The target is the PRC barrel domain of ribosome maturation factor RimM from Baumannia cicadellinicola subsp. Homalodisca coagulata: DGDYYWKDLIGCQVETINSYQLGKVIDLIETGSNDVMVVQANQQHSTKINELLIPFIYGQVIKNVDLATHIIKVDWDPEF

The starting binder is a nanobody of 112 residues: EVQLVESGGGLVQAGGSLRLSCVASGIGADLEYMAWYRQPPGNERDWVATIQGRRPNYADSVKGRFTVSRDNAKNTLYLQMNSLEPEDTATYYCWDMRKKIWGQGTLVTVSS

The site combines a hydrophobic strand surface, including target Ile29, Val36, Leu53 and Pro55, with the acidic Glu51 and a loop bearing Trp76, Asp77, Glu79 and Phe80. The nanobody's CDR3 lies against the strands, its CDR2 reaches the loop, and CDR1 and the framework add further contacts. Numbering is sequential along each chain and follows no antibody scheme. All structures and changes in binding described here are computed predictions, with none measured experimentally.

## Candidate 1: R54F/R98F

R54F/R98F is predicted to weaken binding relative to the starting design. In that design, binder Arg54 rests on target Phe80, while Arg98 pairs with target Glu51 and lies against Leu53. The candidate cannot be placed reliably, but phenylalanine cannot form the salt bridge, which may account for part of the loss.

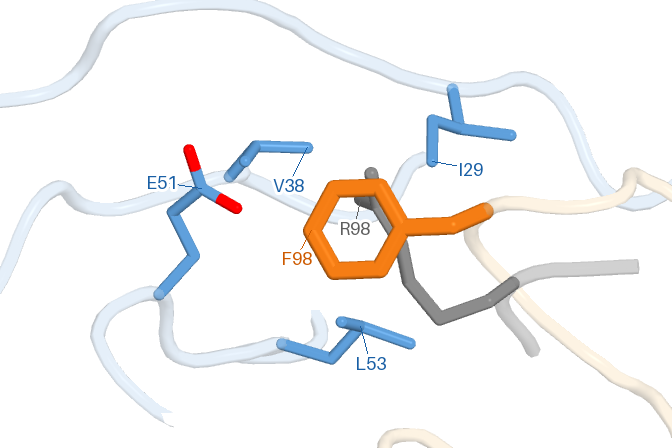
R98F beside target Ile29, Val38, Glu51 and Leu53, with the old side chain in gray, the new in orange and target residues in blue. Dashes in these pictures mark polar contacts in a single prediction; a bond that most other predictions lack is treated as absent in the text.

## Candidate 2: G53S/M97Y

G53S/M97Y leaves predicted binding essentially unchanged. Binder Tyr97 covers target Val36 and Leu53 as methionine does, and Ser53 only grazes the target. Similar packing may explain the tie, and the starting design is kept.

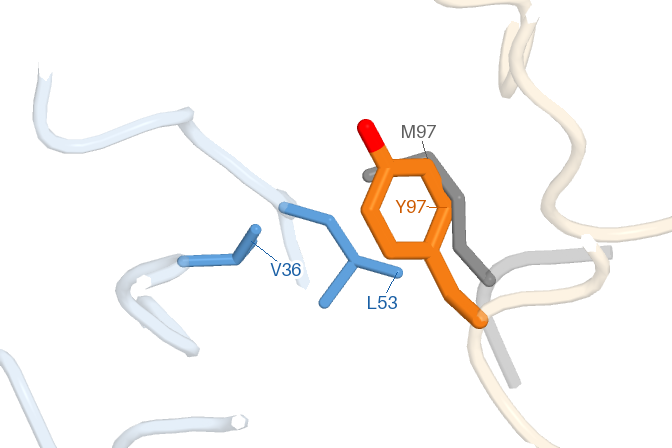
M97Y with target Val36 and Leu53.

## Candidate 3: Y33T/N57Q

With Y33T/N57Q, the nanobody is expected to bind about as well as before. Binder Thr33 still meets target Leu53 but lacks tyrosine's hydrogen bond to the Glu51 backbone. Binder Gln57, another amide, preserves the contacts with target Trp76 and Asp77. Neither replacement is retained.

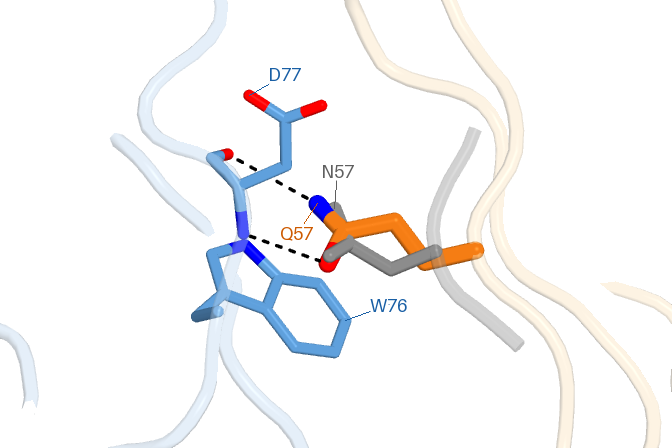
N57Q with target Trp76 and Asp77.

## Candidate 4: R54G/R98K

R54G/R98K is predicted to strengthen binding and becomes the best design so far. Binder Lys98 keeps the salt bridge to target Glu51 and the contact with Leu53. Gly54 gives up target Phe80, while binder Trp95 now reaches target Ile29. Glycine may let CDR2 adopt a more comfortable shape, although this pair cannot show which replacement helps.

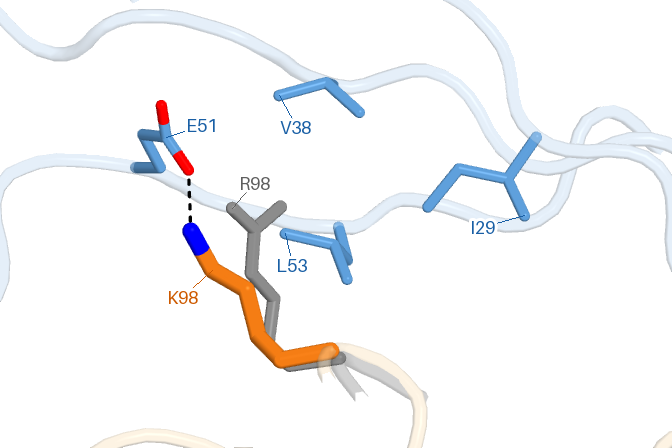
R98K among target Ile29, Val38, Glu51 and Leu53.

## Candidate 5: N57D/W95L

Adding N57D/W95L gives a poorer predicted binder. Binder Trp95 spans target Ile29, Thr31 and Val36, whereas leucine reaches only Thr31. Binder Asp57 loses the hydrogen bond to the backbone of target Asp77 and puts a negative charge by an acidic loop, a plausible source of repulsion.

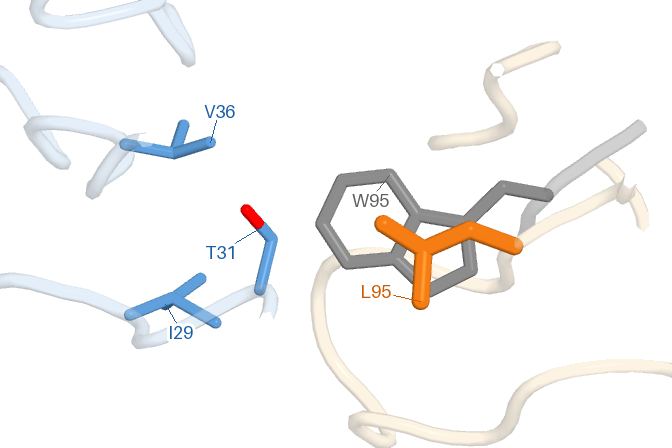
W95L with target Ile29, Thr31 and Val36.

## Candidate 6: R55Y/N57S

R55Y/N57S is predicted to diminish binding. Binder Tyr55 exchanges a salt bridge with target Asp77 for a hydrogen bond, and contact with Glu79 for Phe80. The shorter Ser57 stays on target Trp76 but no longer bonds to the Asp77 backbone. Either replacement could be responsible.

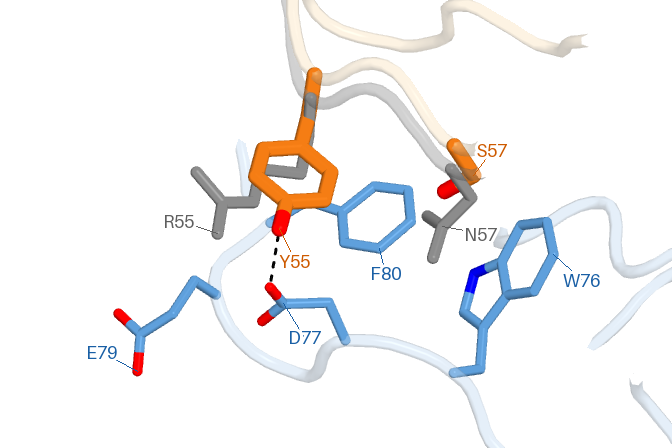
R55Y/N57S beside target Trp76, Asp77, Glu79 and Phe80.

## Candidate 7: E32Y/N57L

The E32Y/N57L candidate is expected to be a weaker binder. Binder position 32 is peripheral with either side chain, and Leu57 keeps target Trp76 but loses the bond to Asp77. The framework contacts also shift, with binder Tyr37 leaving target Asn34 and binder Glu44 meeting target Gly32 and Ser33, suggesting a less favorable seating overall.

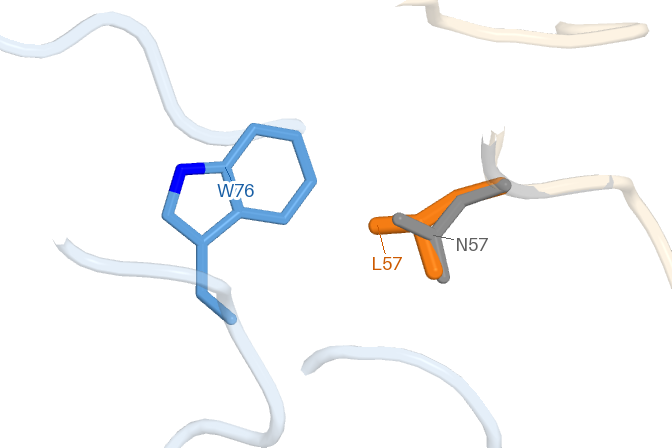
N57L near target Trp76, with the previous binder superimposed on the new pose.

## Candidate 8: Y33R/W95S

Y33R/W95S is predicted to weaken binding. Binder Arg33 keeps the hydrogen bond to the backbone of target Glu51 and adds a salt bridge to its side chain. However, Ser95 makes no lasting contact, and binder Lys98 leaves target Leu53. The new charge pair apparently does not offset the combined changes along the strands.

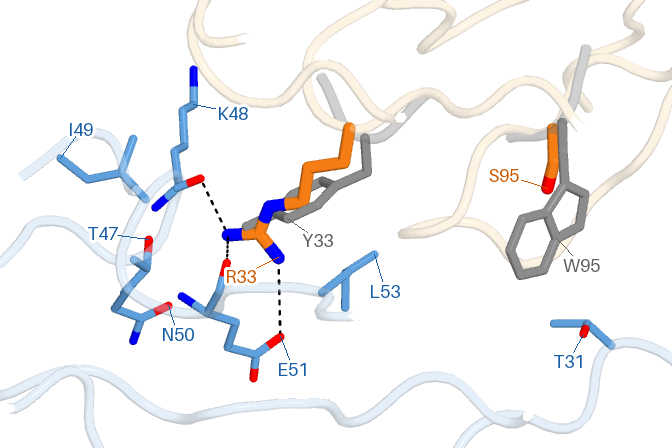
Y33R/W95S with target residues including Thr31, Ile49, Glu51 and Leu53.

## Candidate 9: N57K/W95Y

N57K/W95Y yields a far poorer predicted binder. It alters both the binder's hydrogen bond to the backbone of target Asp77 and its packing over target Ile29, Thr31 and Val36. Lysine might seem suited to an acidic loop, and tyrosine is still aromatic, but no dependable pose emerges and the size of the loss is unexplained.

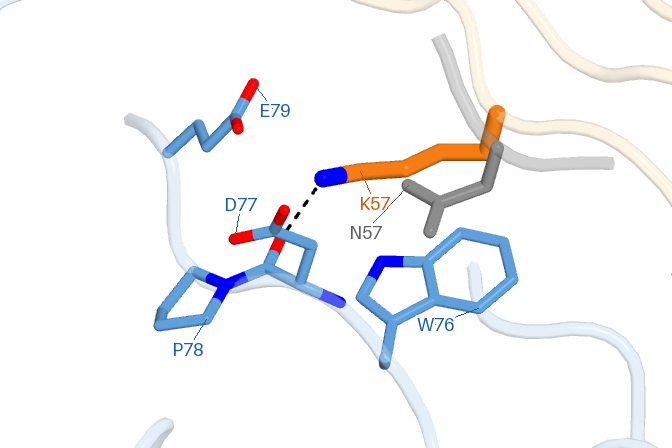
N57K beside target Trp76, Asp77, Pro78 and Glu79.

## Candidate 10: R55F/K98V

R55F/K98V is predicted to diminish binding sharply. In the best design so far, binder Arg55 and Lys98 form salt bridges with target Asp77 and Glu51, respectively. Hydrophobic side chains can supply neither, a plausible cause, although the candidate's own placement is too uncertain to interpret.

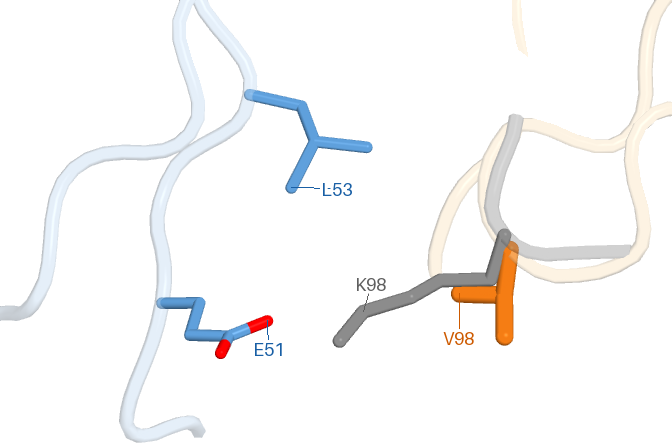
K98V near target Glu51 and Leu53, with the candidate superimposed on the earlier design's pose.

## Candidate 11: K98Y/K100P

K98Y/K100P is expected to make a weaker binder. Binder Tyr98 lies on target Ile29 and Leu53 but offers Glu51 only a neutral hydrogen bond. Pro100 loses lysine's contact with target Ile29. Both the missing charge pair and proline's constraint on the CDR3 backbone could contribute.

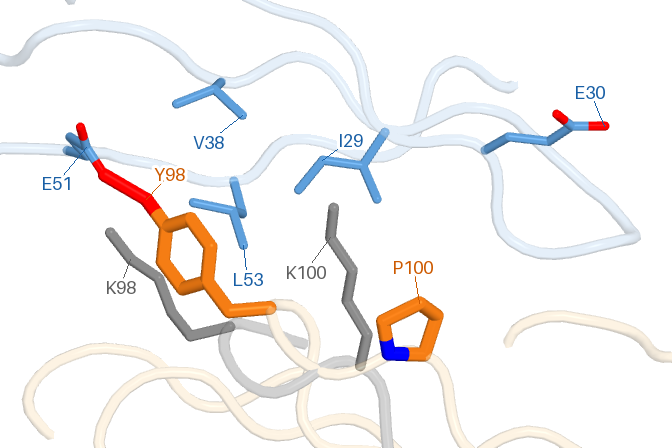
K98Y/K100P among target Ile29, Glu30, Val38, Glu51 and Leu53.

## Candidate 12: Y33M/Q52L

Y33M/Q52L is predicted to weaken binding greatly. Binder Tyr33 and Gln52 hydrogen-bond to the target backbone at Glu51 and Leu53, and the candidate lacking them has no reliable pose. Since candidate 3 tolerates losing the Tyr33 bond, suspicion falls more on Q52L, though it is not tested alone.

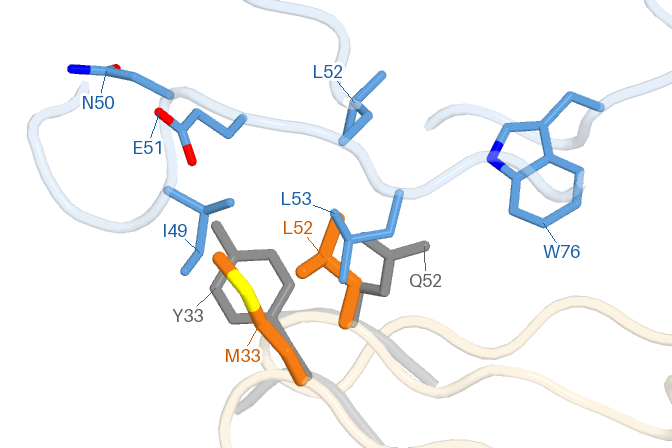
Y33M/Q52L beside target Ile49, Asn50, Glu51, Leu52, Leu53 and Trp76.

## Candidate 13: P56H/M97L

The P56H/M97L candidate is a much poorer predicted binder. Beforehand, binder Pro56 only brushes target Asp77, and Met97 covers target Val36 and Leu53. An altered CDR2 shape or a poor fit of branched leucine is conceivable, but without a trustworthy pose the cause remains open.

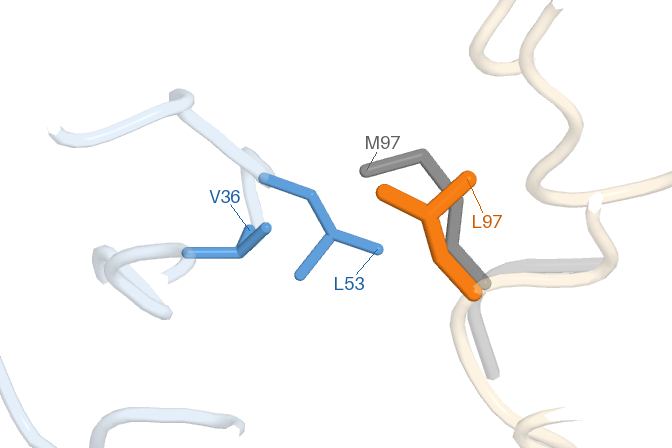
M97L with target Val36 and Leu53.

## Candidate 14: N57M/W95Q

N57M/W95Q has little effect on predicted binding and is not adopted. Binder Met57 lies along target Trp76 and Asp77 without the backbone hydrogen bond, and Gln95 merely grazes target Thr31. Neither that bond nor tryptophan's broad packing therefore appears indispensable, and their loss alone cannot explain the earlier declines.

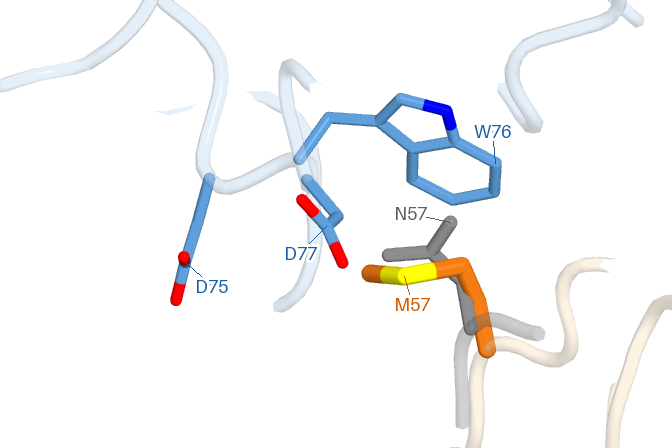
N57M beside target Asp75, Trp76 and Asp77.

## Candidate 15: G28S/K98R

Predicted binding holds steady with G28S/K98R, so the best design so far stands. Binder position 28 has no stable contact either way, and Arg98 engages target Glu51 and Leu53 as lysine does. The two cations seem interchangeable, which points to R54G as the likelier source of the gain in candidate 4.

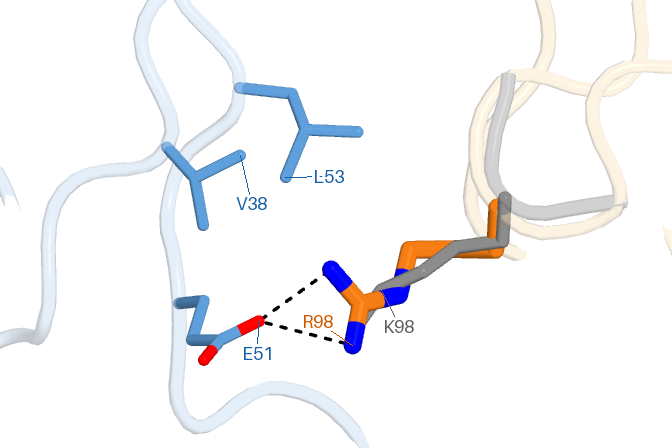
K98R with target Val38, Glu51 and Leu53.

## Candidate 16: R55G/P56R

R55G/P56R is predicted to boost binding, and both replacements are carried forward. Binder Gly55 surrenders the salt bridge to target Asp77 but forms a backbone-to-backbone hydrogen bond with Glu79. Arg56, like proline, hardly meets the target, while binder Tyr33 gains packing against target Glu51. A more flexible CDR2 may fit the target loop more closely.

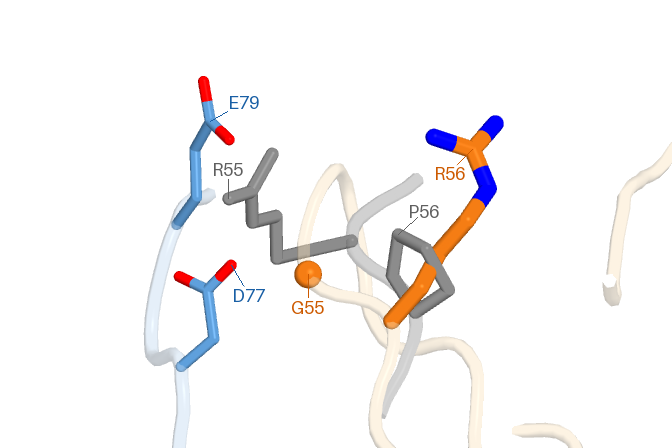
R55G/P56R beside target Asp77 and Glu79.

## Candidate 17: G55N/K100E

With G55N/K100E, the nanobody is expected to be a much stronger binder, and it becomes the best design so far. Binder Asn55 hydrogen-bonds to target Trp76 and to the backbone of Asp77 and Glu79, while resting against Phe80. Binder Glu100 keeps the contact with target Ile29 despite its reversed charge. The compact amide's network is the more visible explanation, but the two replacements are not separated.

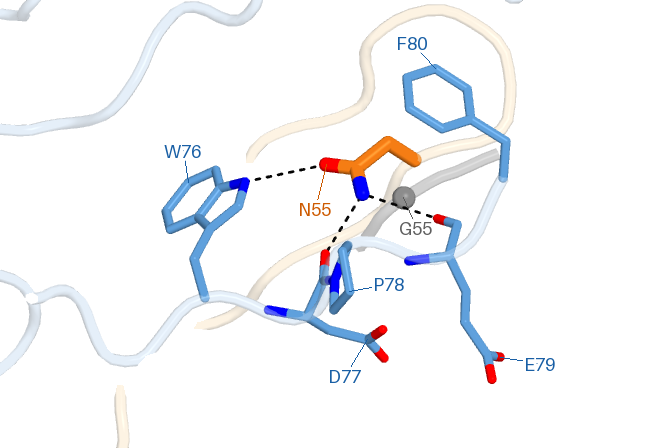
G55N among target Trp76, Asp77, Pro78, Glu79 and Phe80.

## Candidate 18: T50L/K98T

T50L/K98T is predicted to diminish binding. Binder Leu50 keeps target Trp76 and adds Pro55, but Thr98 loses the salt bridge to target Glu51. Binder Asn55 also loses its bond to target Trp76, and Trp95 its contact with target Ile29. Every candidate with an uncharged residue at binder position 98 fares worse, suggesting that the charge matters, although each carries a second replacement.

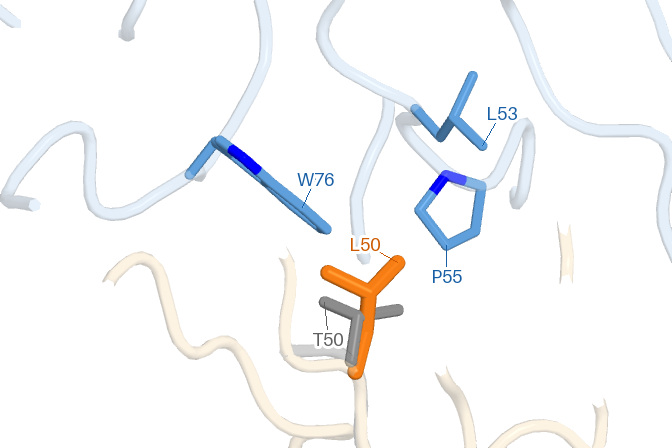
T50L with target Leu53, Pro55 and Trp76.

## The resulting design

The best design overall is candidate 17: EVQLVESGGGLVQAGGSLRLSCVASGIGADLEYMAWYRQPPGNERDWVATIQGGNRNYADSVKGRFTVSRDNAKNTLYLQMNSLEPEDTATYYCWDMKKEIWGQGTLVTVSS

It differs from the start by R54G/R55N/P56R/R98K/K100E and is a far better predicted binder, with a confidently modelled interface.

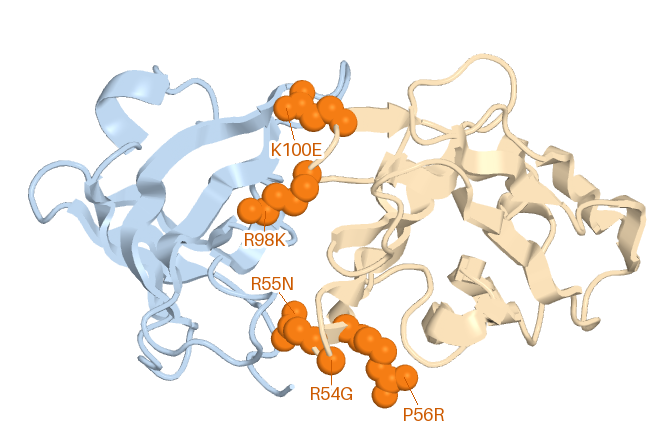
The whole final complex, with the target in pale blue, the binder in pale orange and side chains that differ from the start as orange spheres.

## What the target favors

At the target loop from Trp76 to Phe80, the predictions favor neutral hydrogen bonding to the backbone, and no salt bridge seems required despite the loop's acidity. Binder Asn55, flanked by Gly54 and Arg56, provides this together with Asn57. Glutamine and methionine, which also reach both target Trp76 and Asp77, appear acceptable at binder position 57.

Along the strands, the predictions favor lysine or arginine at binder position 98, opposite target Glu51, and a polar Gln52 bonded to the backbone of target Leu53. Binder Tyr33 and Met97 cover that leucine, and Trp95 covers target Ile29, Thr31 and Val36, though each of these three positions tolerates an alternative. Framework Tyr37 and Trp47 contact target Asn34 and the hydrophobic patch around target Pro55, respectively, but are never varied.

The predictions argue against removing the positive charge at binder position 98, making positions 33 and 52 both nonpolar, or combining His56 with Leu97. Candidates with aspartate, serine, leucine or lysine at position 57, or leucine, serine or tyrosine at 95, also fare worse. Because all replacements come in pairs, these cautions apply most securely to the combinations tried.